Target, a bacterial DUF123 domain-containing protein: MGMQHGTYALILSCSMHAVVQIGRLGCVQLQSGYYVYVGSAFGPGGIAARLAHHVKVTPRPHWHVDYLRAHAVLEEVWYTDDPVRREHAWAALFAQARGASIPLVGFGSSDCRCVSHLWRFQTRPSRSSFQRRLRRHAMAAMTHLTLT

Starting design, a 93-residue minibinder: MARSENDERQEALMEFILEFAVDGYRELARNADKTSDKDIEAYARFLRELRDYVRESGSDKLRDTFRLMLELLREAREARRAARRKKRRRRRR

Computed backbone of the complex, before any changes:
Amino acid sequence: MGMQHGTYALILSCSMHAVVQIGRLGCVQLQSGYYVYVGSAFGPGGIAARLAHHVKVTPRPHWHVDYLRAHAVLEEVWYTDDPVRREHAWAALFAQARGASIPLVGFGSSDCRCVSHLWRFQTRPSRSSFQRRLRRHAMAAMTHLTLT
Amino acid sequence: MARSENDERQEALMEFILEFAVDGYRELARNADKTSDKDIEAYARFLRELRDYVRESGSDKLRDTFRLMLELLREAREARRAARRKKRRRRRR
């Protein structure tokens, strides 16, 4: 973890319906279920600094996902210290996952051509399934942290 | 100050994460002369964002870890200033 760079996914749960304004991007209609946000930490402080930010709920949103944290519980963090930036590759895996839907186009993807970096699932995303897909695509395994 | 069970679980996870962050500040202190002003400011900004959380937590462990990172950042800034003066003197023309 340390100061290493890497890619991560936030596994959020929502138990209530809510309409959440995401900065100037638009609104997310949150429904009960699970939400996955994919990001990367390739700046100073690396993965550790970025995860520390996401673990706490901030009064000053910086990332689109920060707006969701008042309405959704952070359940798990999946991360890797693969020196290759895998944000778009991980996003593609979640976009192709069975049951994935996109709550808001452009979420977390203003700097790339991905449709979104946020997906909704009715059931909790499977760690073992994701690990198998990473291996199938010759990507480094991920490590998980459980917060709940 | 009132604390929930969720706050206590988040505090424990924060303690775990920050032990790894300390290693980053140790490396920063060792390599200060190779670190840009922008990167130094990013390390400083991380500590500013964390300060209120650590104070409100009441955790001795979080406070001690936070203080260590501050000292390492201060050491890095001092070493960086000294290295920059030395490089300028060698490049005089």
């Amino acid at each position: 973890m340390g100061m290493q760079h890497g890619t991560y996914a936030l596994i959020l749960s929502c138990s209530m319906h809510a309409v959440v304004q995401i900065g100037r991007l638009g609104c997310v209609q949150l429904q009960s279920g699970y939400y996955v946000y994919v990001g990367s930490a390739f700046g100073p402080g690396g993965i550790a600094a970025r995860l520390a930010h996401h673990v706490k709920v901030t009064p000053r949103p910086h990332w689109h996902v920060d707006y969701l944290r008042a309405h959704a519980v952070l359940e798990e963090v999946w991360y890797t210290d693969d020196p290759v930036r895998r944000e778009h590759a991980w996003a593609a895996l979640f976009a192709q996952a069975r049951g994935a839907s996109i709550p808001l186009v452009g979420f977390g993807s203003s700097d790339c051509r991905c449709v979104s970096h946020l997906w909704r699932f009715q059931t909790r995303p499977s760690r073992s399934s994701f690990q198998r897909r990473l291996r199938r695509h010759a990507m480094a395994a991920m490590t998980h942290l459980t917060l709940t | 100050m009132a604390r929930s069970e969720n706050d206590e679980r988040q505090e424990a996870l924060m303690e775990f994460i920050l032990e790894f962050a300390v290693d980053g500040y140790r490396e920063l202190a060792r390599n200060a002369d190779k670190t840009s002003d922008k990167d130094i400011e990013a390390y400083a900004r991380f500590l500013r964002e964390l300060r209120d959380y650590v104070r409100e937590s009441g955790s001795d462990k979080l406070r001690d870890t936070f203080r260590l990172m501050l000292e390492l950042l201060r050491e890095a800034r001092e070493a960086r200033r000294a290295a920059r003066r030395k490089k300028r003197r060698r490049r005089r023309r």

The site centers on a target helix bearing Ala48, Ala49, Leu51, Ala52 and Val55, flanked by strands, loops and the target's N-terminus. The binder meets it with helices 1 and 2. All structures and binding effects here are computed, and none has been checked by experiment.

Each mutant is compared with the template, the best design so far. Target residues are marked as such; all others belong to the binder.

## Mutant 1

Q: Ala21, in helix 1, grazes target Ala48. Is p.Ala21Glu predicted to be a poorer binder than the template?

A: Yes, a far poorer one. The mutant cannot be placed reliably on the target. A long, charged side chain probably fits badly beside the target's nonpolar alanine.

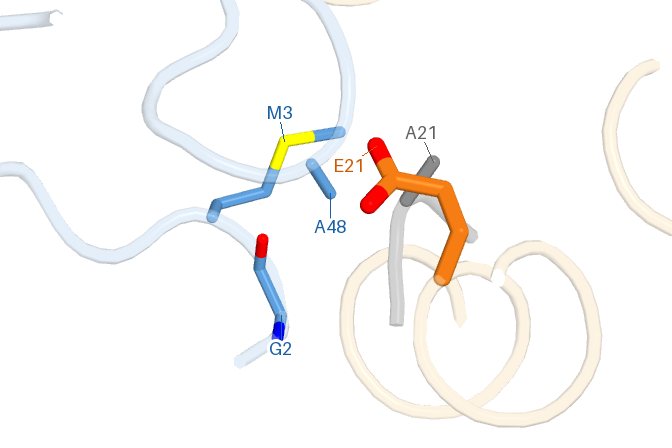
The p.Ala21Glu swap near target Gly2, Met3 and Ala48, with the old side chain gray, the new one orange and target residues blue. Dashes in these pictures mark polar contacts in a single prediction; the text goes by what most predictions agree on, which may be fewer bonds.

## Mutant 2

Q: Phe20, in helix 1, rests against target Met1. Is p.Phe20Ile expected to bind worse?

A: No, far better, and it becomes the template. Ile20 meets target Tyr79 instead, while Gln10, Met14 and Phe46 gain contacts with target Val55, Lys56 and Met3, respectively. The smaller hydrophobic side chain may let both helices settle more snugly.

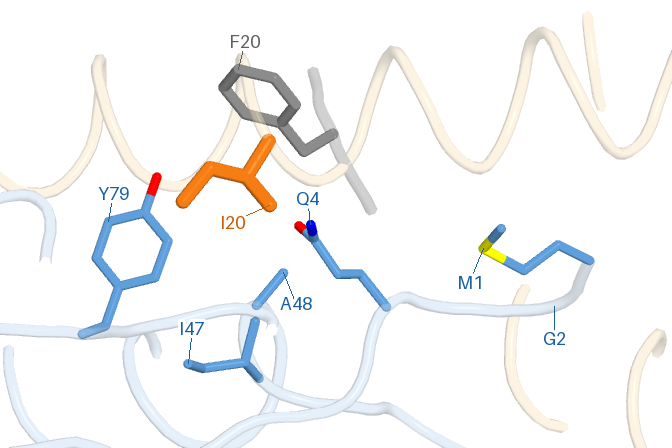
The p.Phe20Ile swap with target Met1, Ala48 and Tyr79.

## Mutant 3

Q: Arg9, in helix 1, touches target Leu147 and forms a salt bridge with target Glu75. What is the net effect of p.Arg9Trp on binding?

A: A large predicted loss. No dependable bound arrangement emerges. Tryptophan cannot replace the charge pairing, and its rigid rings may be hard to accommodate.

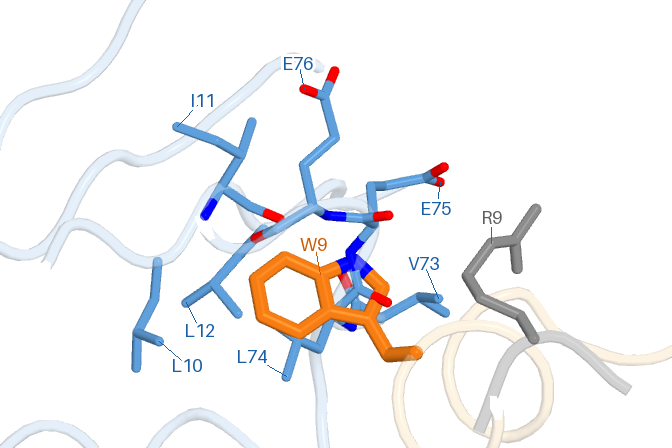
The p.Arg9Trp mutant laid onto the template's pose, near target Val73, Leu74 and Glu75.

## Mutant 4

Q: Phe46, in helix 2, covers target Met3, Ala48 and Ala49. Is p.Phe46His modeled as a poorer binder?

A: Yes, poorer. His46 retains only target Ala49. Also lost are Arg9's salt bridge to target Glu75, Ile20's contact with target Tyr79 and Glu49's backbone hydrogen bond to target Lys56. A smaller, more polar ring likely suits this nonpolar patch less well.

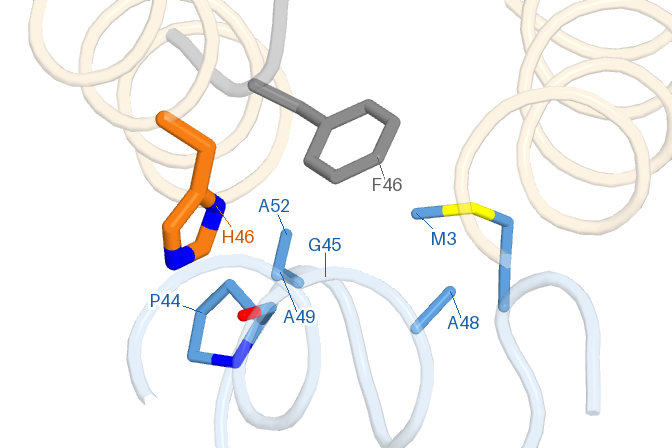
The p.Phe46His swap with target Met3, Ala48 and Ala49.

## Mutant 5

Q: Glu27, in helix 1, touches target Met1, and Glu49, in helix 2, makes a backbone hydrogen bond to target Lys56. Is a mutant combining p.Glu27Ile and p.Glu49Leu expected to bind worse?

A: Yes, far worse. Ile27 only brushes target Gly2, and Leu49 lies against target His53 and Val57. Phe16 gains target Tyr79, but Met14 loses target Lys56. Removing two acidic groups may upset the charge balance, though neither swap can be blamed separately.

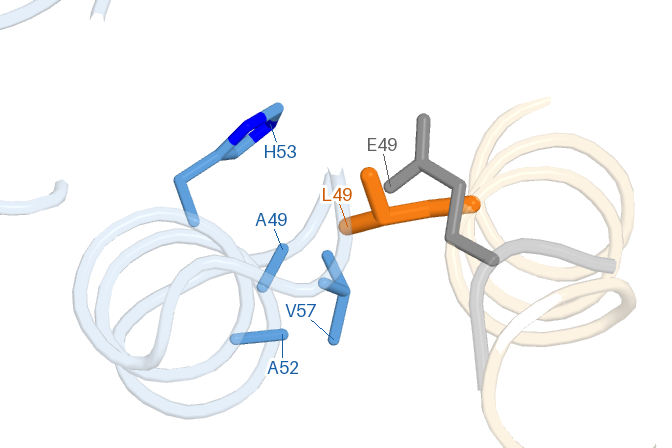
The p.Glu49Leu swap with target His53 and Val57.

## Mutant 6

Q: Ile17, in helix 1, nestles among target Ala48, Leu51, Ala52 and Val55. What is the net effect of p.Ile17Asn?

A: A large loss in predicted binding. The mutant's position on the target becomes uncertain, plausibly because an amide buried here would shed water without finding hydrogen-bond partners.

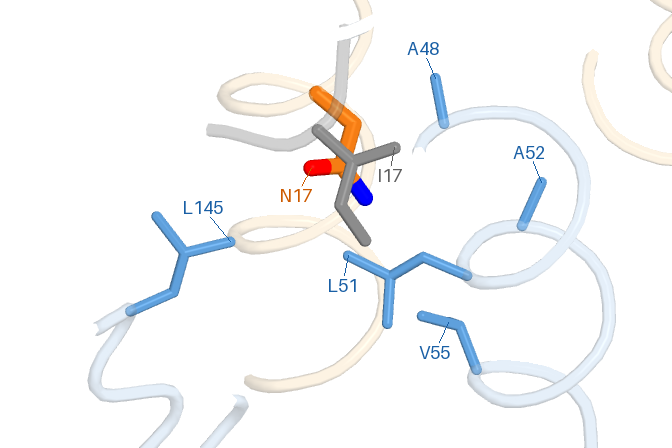
The p.Ile17Asn swap with target Ala48, Leu51, Ala52 and Val55.

## Mutant 7

Q: Ile17 still occupies that patch of the target helix. Is p.Ile17Val predicted to be a poorer binder?

A: No, a better one, and it becomes the template. Val17 keeps target Ala48, Leu51 and Ala52 but not Val55, while Asp39 gains target Gly2. Unlike asparagine, valine keeps the position hydrophobic, and its smaller size may ease the fit.

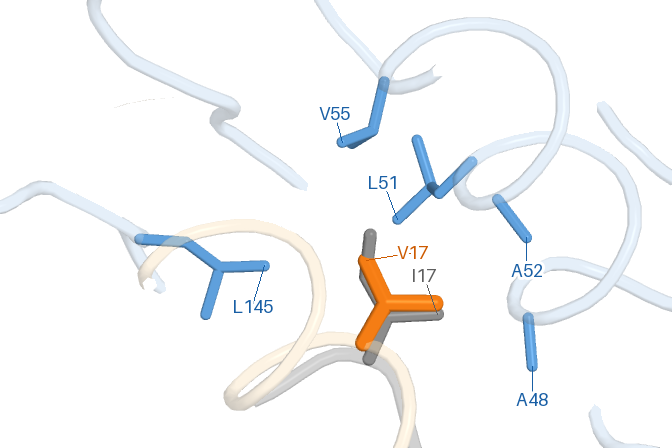
The p.Ile17Val swap with target Ala48, Leu51, Ala52 and Val55.

## Mutant 8

Q: Gly24, in helix 1, has no lasting target contact, and Ala42, in helix 2, touches target Pro44. Are p.Gly24Asp and p.Ala42Glu together expected to make binding worse?

A: No, better, and both enter the template. Asp24 contacts target Met3 and Gln4, hydrogen-bonding to the latter's backbone. Glu42 lies against target Met3, Pro44 and Gly45 and bonds to the backbone of target Met3 and Gly45. Asp39 and Tyr43 gain hydrogen bonds to the backbone of target Met1 and Gly2, respectively, although Asn6 loses target Val73 and Asp39 loses target Gly2. This polar network may secure the target's N-terminus, but each swap's share is unknown.

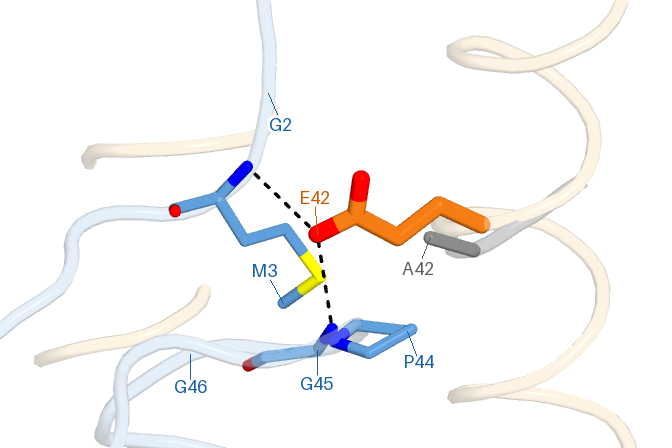
The p.Ala42Glu swap with target Met3, Pro44 and Gly45.

## Mutant 9

Q: Phe46 still spans target Met3, Ala48 and Ala49. What is the net effect of p.Phe46Val?

A: A loss in computed binding. Val46 keeps target Met3 and Ala49 but misses Ala48. Glu42 loses its hydrogen bond to target Met3, though Ala12 gains target Leu147. Taken with histidine, this suggests the position needs size as well as hydrophobicity.

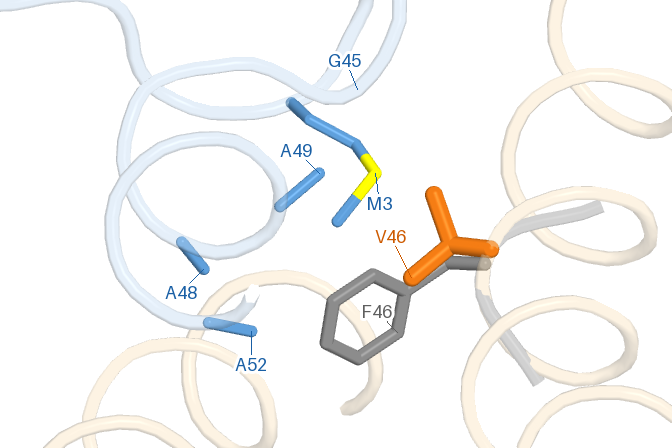
The p.Phe46Val swap with target Met3, Ala48 and Ala49.

## Mutant 10

Q: Leu13, in helix 1, reaches target Val55, Leu74 and Leu147. Is p.Leu13Val modeled as a poorer binder?

A: Yes, far poorer. Val13 retains target Val55 and Leu147 but loses Leu74. Valine is probably too short to fill this hydrophobic recess, and it also favors a helix less than leucine does.

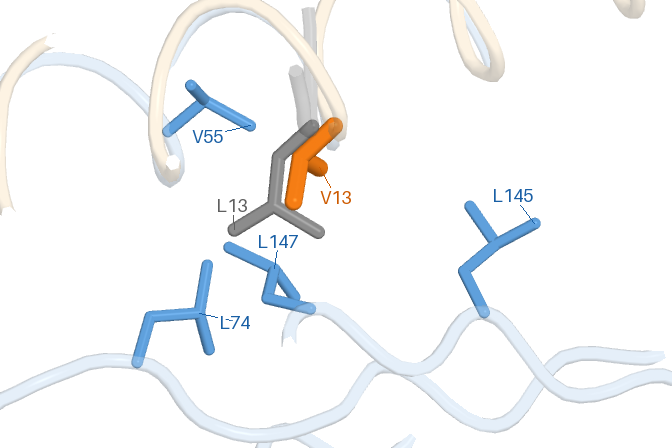
The p.Leu13Val swap with target Val55, Leu74 and Leu147.

## Mutant 11

Q: Tyr53, in helix 2, leans on target Lys56. Is p.Tyr53Phe expected to bind worse?

A: No, about equally, so the template stands. Phe53 keeps that contact, although Gln10 loses target Val55. The ring appears sufficient without its hydroxyl.

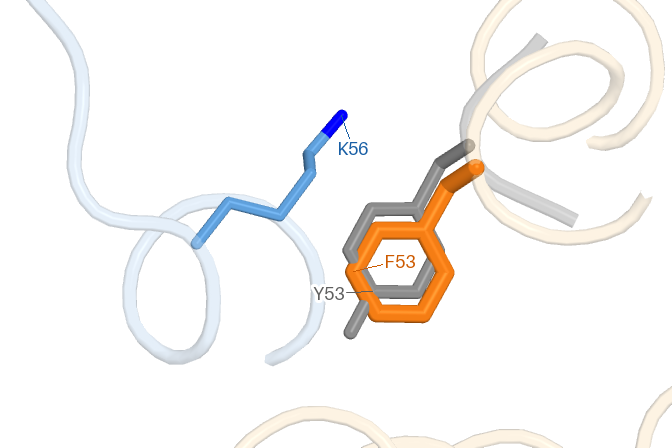
The p.Tyr53Phe swap with target Lys56.

## Mutant 12

Q: In helix 1, Ile20 touches target Tyr79, while Asp24 contacts target Met3 and Gln4 and bonds to the latter's backbone. What is the net effect of p.Ile20Met with p.Asp24His?

A: A large predicted loss in binding. Yet Met20 keeps target Tyr79 and adds target Ile47 and Ala48, His24 preserves the aspartate's contacts, and Asn6 regains target Val73. Glu42 does lose its packing against target Met3, and Tyr43 its hydrogen bond to target Gly2. These contacts do not readily explain so large a drop, and neither swap is tested alone.

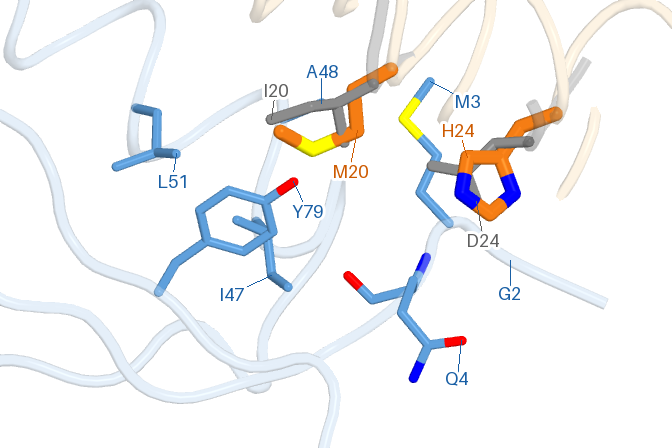
The p.Ile20Met and p.Asp24His swaps with target Met3, Gln4, Ile47, Ala48 and Tyr79.

## Mutant 13

Q: Thr35, in a loop, skims target Met1, while Asp39, in helix 2, touches that residue and hydrogen-bonds to its backbone. Are p.Thr35Ala and p.Asp39Tyr together predicted to give a poorer binder?

A: No, an equivalent one, and neither is kept. Ala35 has no persistent contact, while Tyr39 preserves the aspartate's interactions and adds target Gly2. Retaining the hydrogen bond may explain the tolerance.

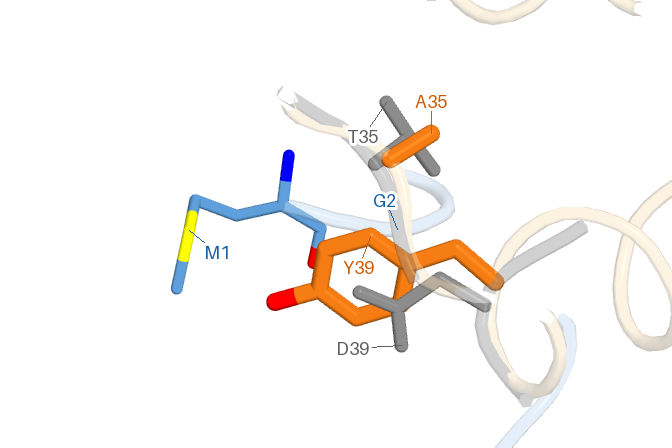
The p.Thr35Ala and p.Asp39Tyr swaps with target Met1 and Gly2.

## Mutant 14

Q: Glu41, in helix 2, makes no consistent target contact. Is p.Glu41Arg expected to bind worse?

A: No, about equally, leaving the template unchanged. Arg41 also stays clear of the target, which probably explains why reversing the charge matters little.

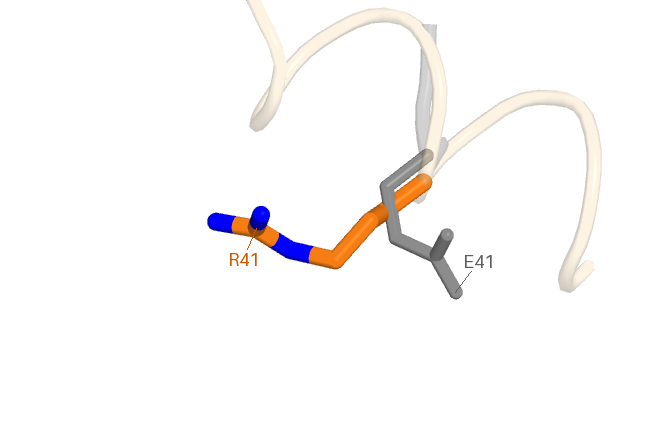
The p.Glu41Arg swap, with no target residue near enough to draw.

## Mutant 15

Q: Glu42 lies along target Met3, Pro44 and Gly45, hydrogen-bonding to the backbone there. What is the net effect of p.Glu42Tyr?

A: Essentially none on predicted binding, so Glu42 stays. Tyr42 touches only target Pro44, Asp39 lets go of target Met1, and Tyr43 loses its bond to target Gly2. New contacts, Ala12 with target Leu147 and Tyr25 with target Met3, may compensate, or the lost bonds may contribute little.

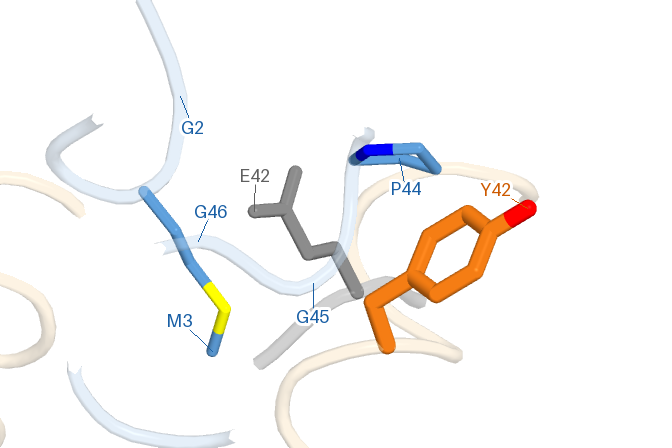
The p.Glu42Tyr swap with target Met3, Pro44 and Gly45.

## The design and its lessons

The best design carries p.Ile17Val, p.Phe20Ile, p.Gly24Asp and p.Ala42Glu, and is predicted to bind far better than the starting design.

Its sequence: MARSENDERQEALMEFVLEIAVDDYRELARNADKTSDKDIEEYARFLRELRDYVRESGSDKLRDTFRLMLELLREAREARRAARRKKRRRRRR

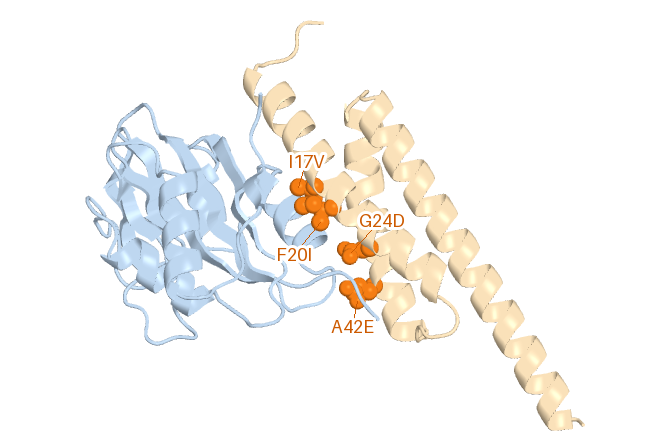
The final complex, with the target pale blue, the binder pale orange and side chains that differ from the start as orange spheres.

The predictions favor a hydrophobic center sized position by position. Leu13 needs the length to reach target Leu74, and Phe46 the bulk to cover target Met3, Ala48 and Ala49. Smaller, branched side chains do best elsewhere: Val17 against the target helix and Ile20 against target Tyr79.

Around that center, they favor keeping arginine at 9 and a small alanine at 21, and adding Asp24 with Glu42 to hydrogen-bond to the target backbone, although tyrosine serves about as well at 42. Positions 35, 39 and 41 tolerate the swaps tried, and either tyrosine or phenylalanine suits 53.

The modeled changes to avoid are polar residues at 17 or 46, glutamate at 21, shortening 13 or 46 to valine, tryptophan at 9, and the pairings of Ile27 with Leu49 and Met20 with His24.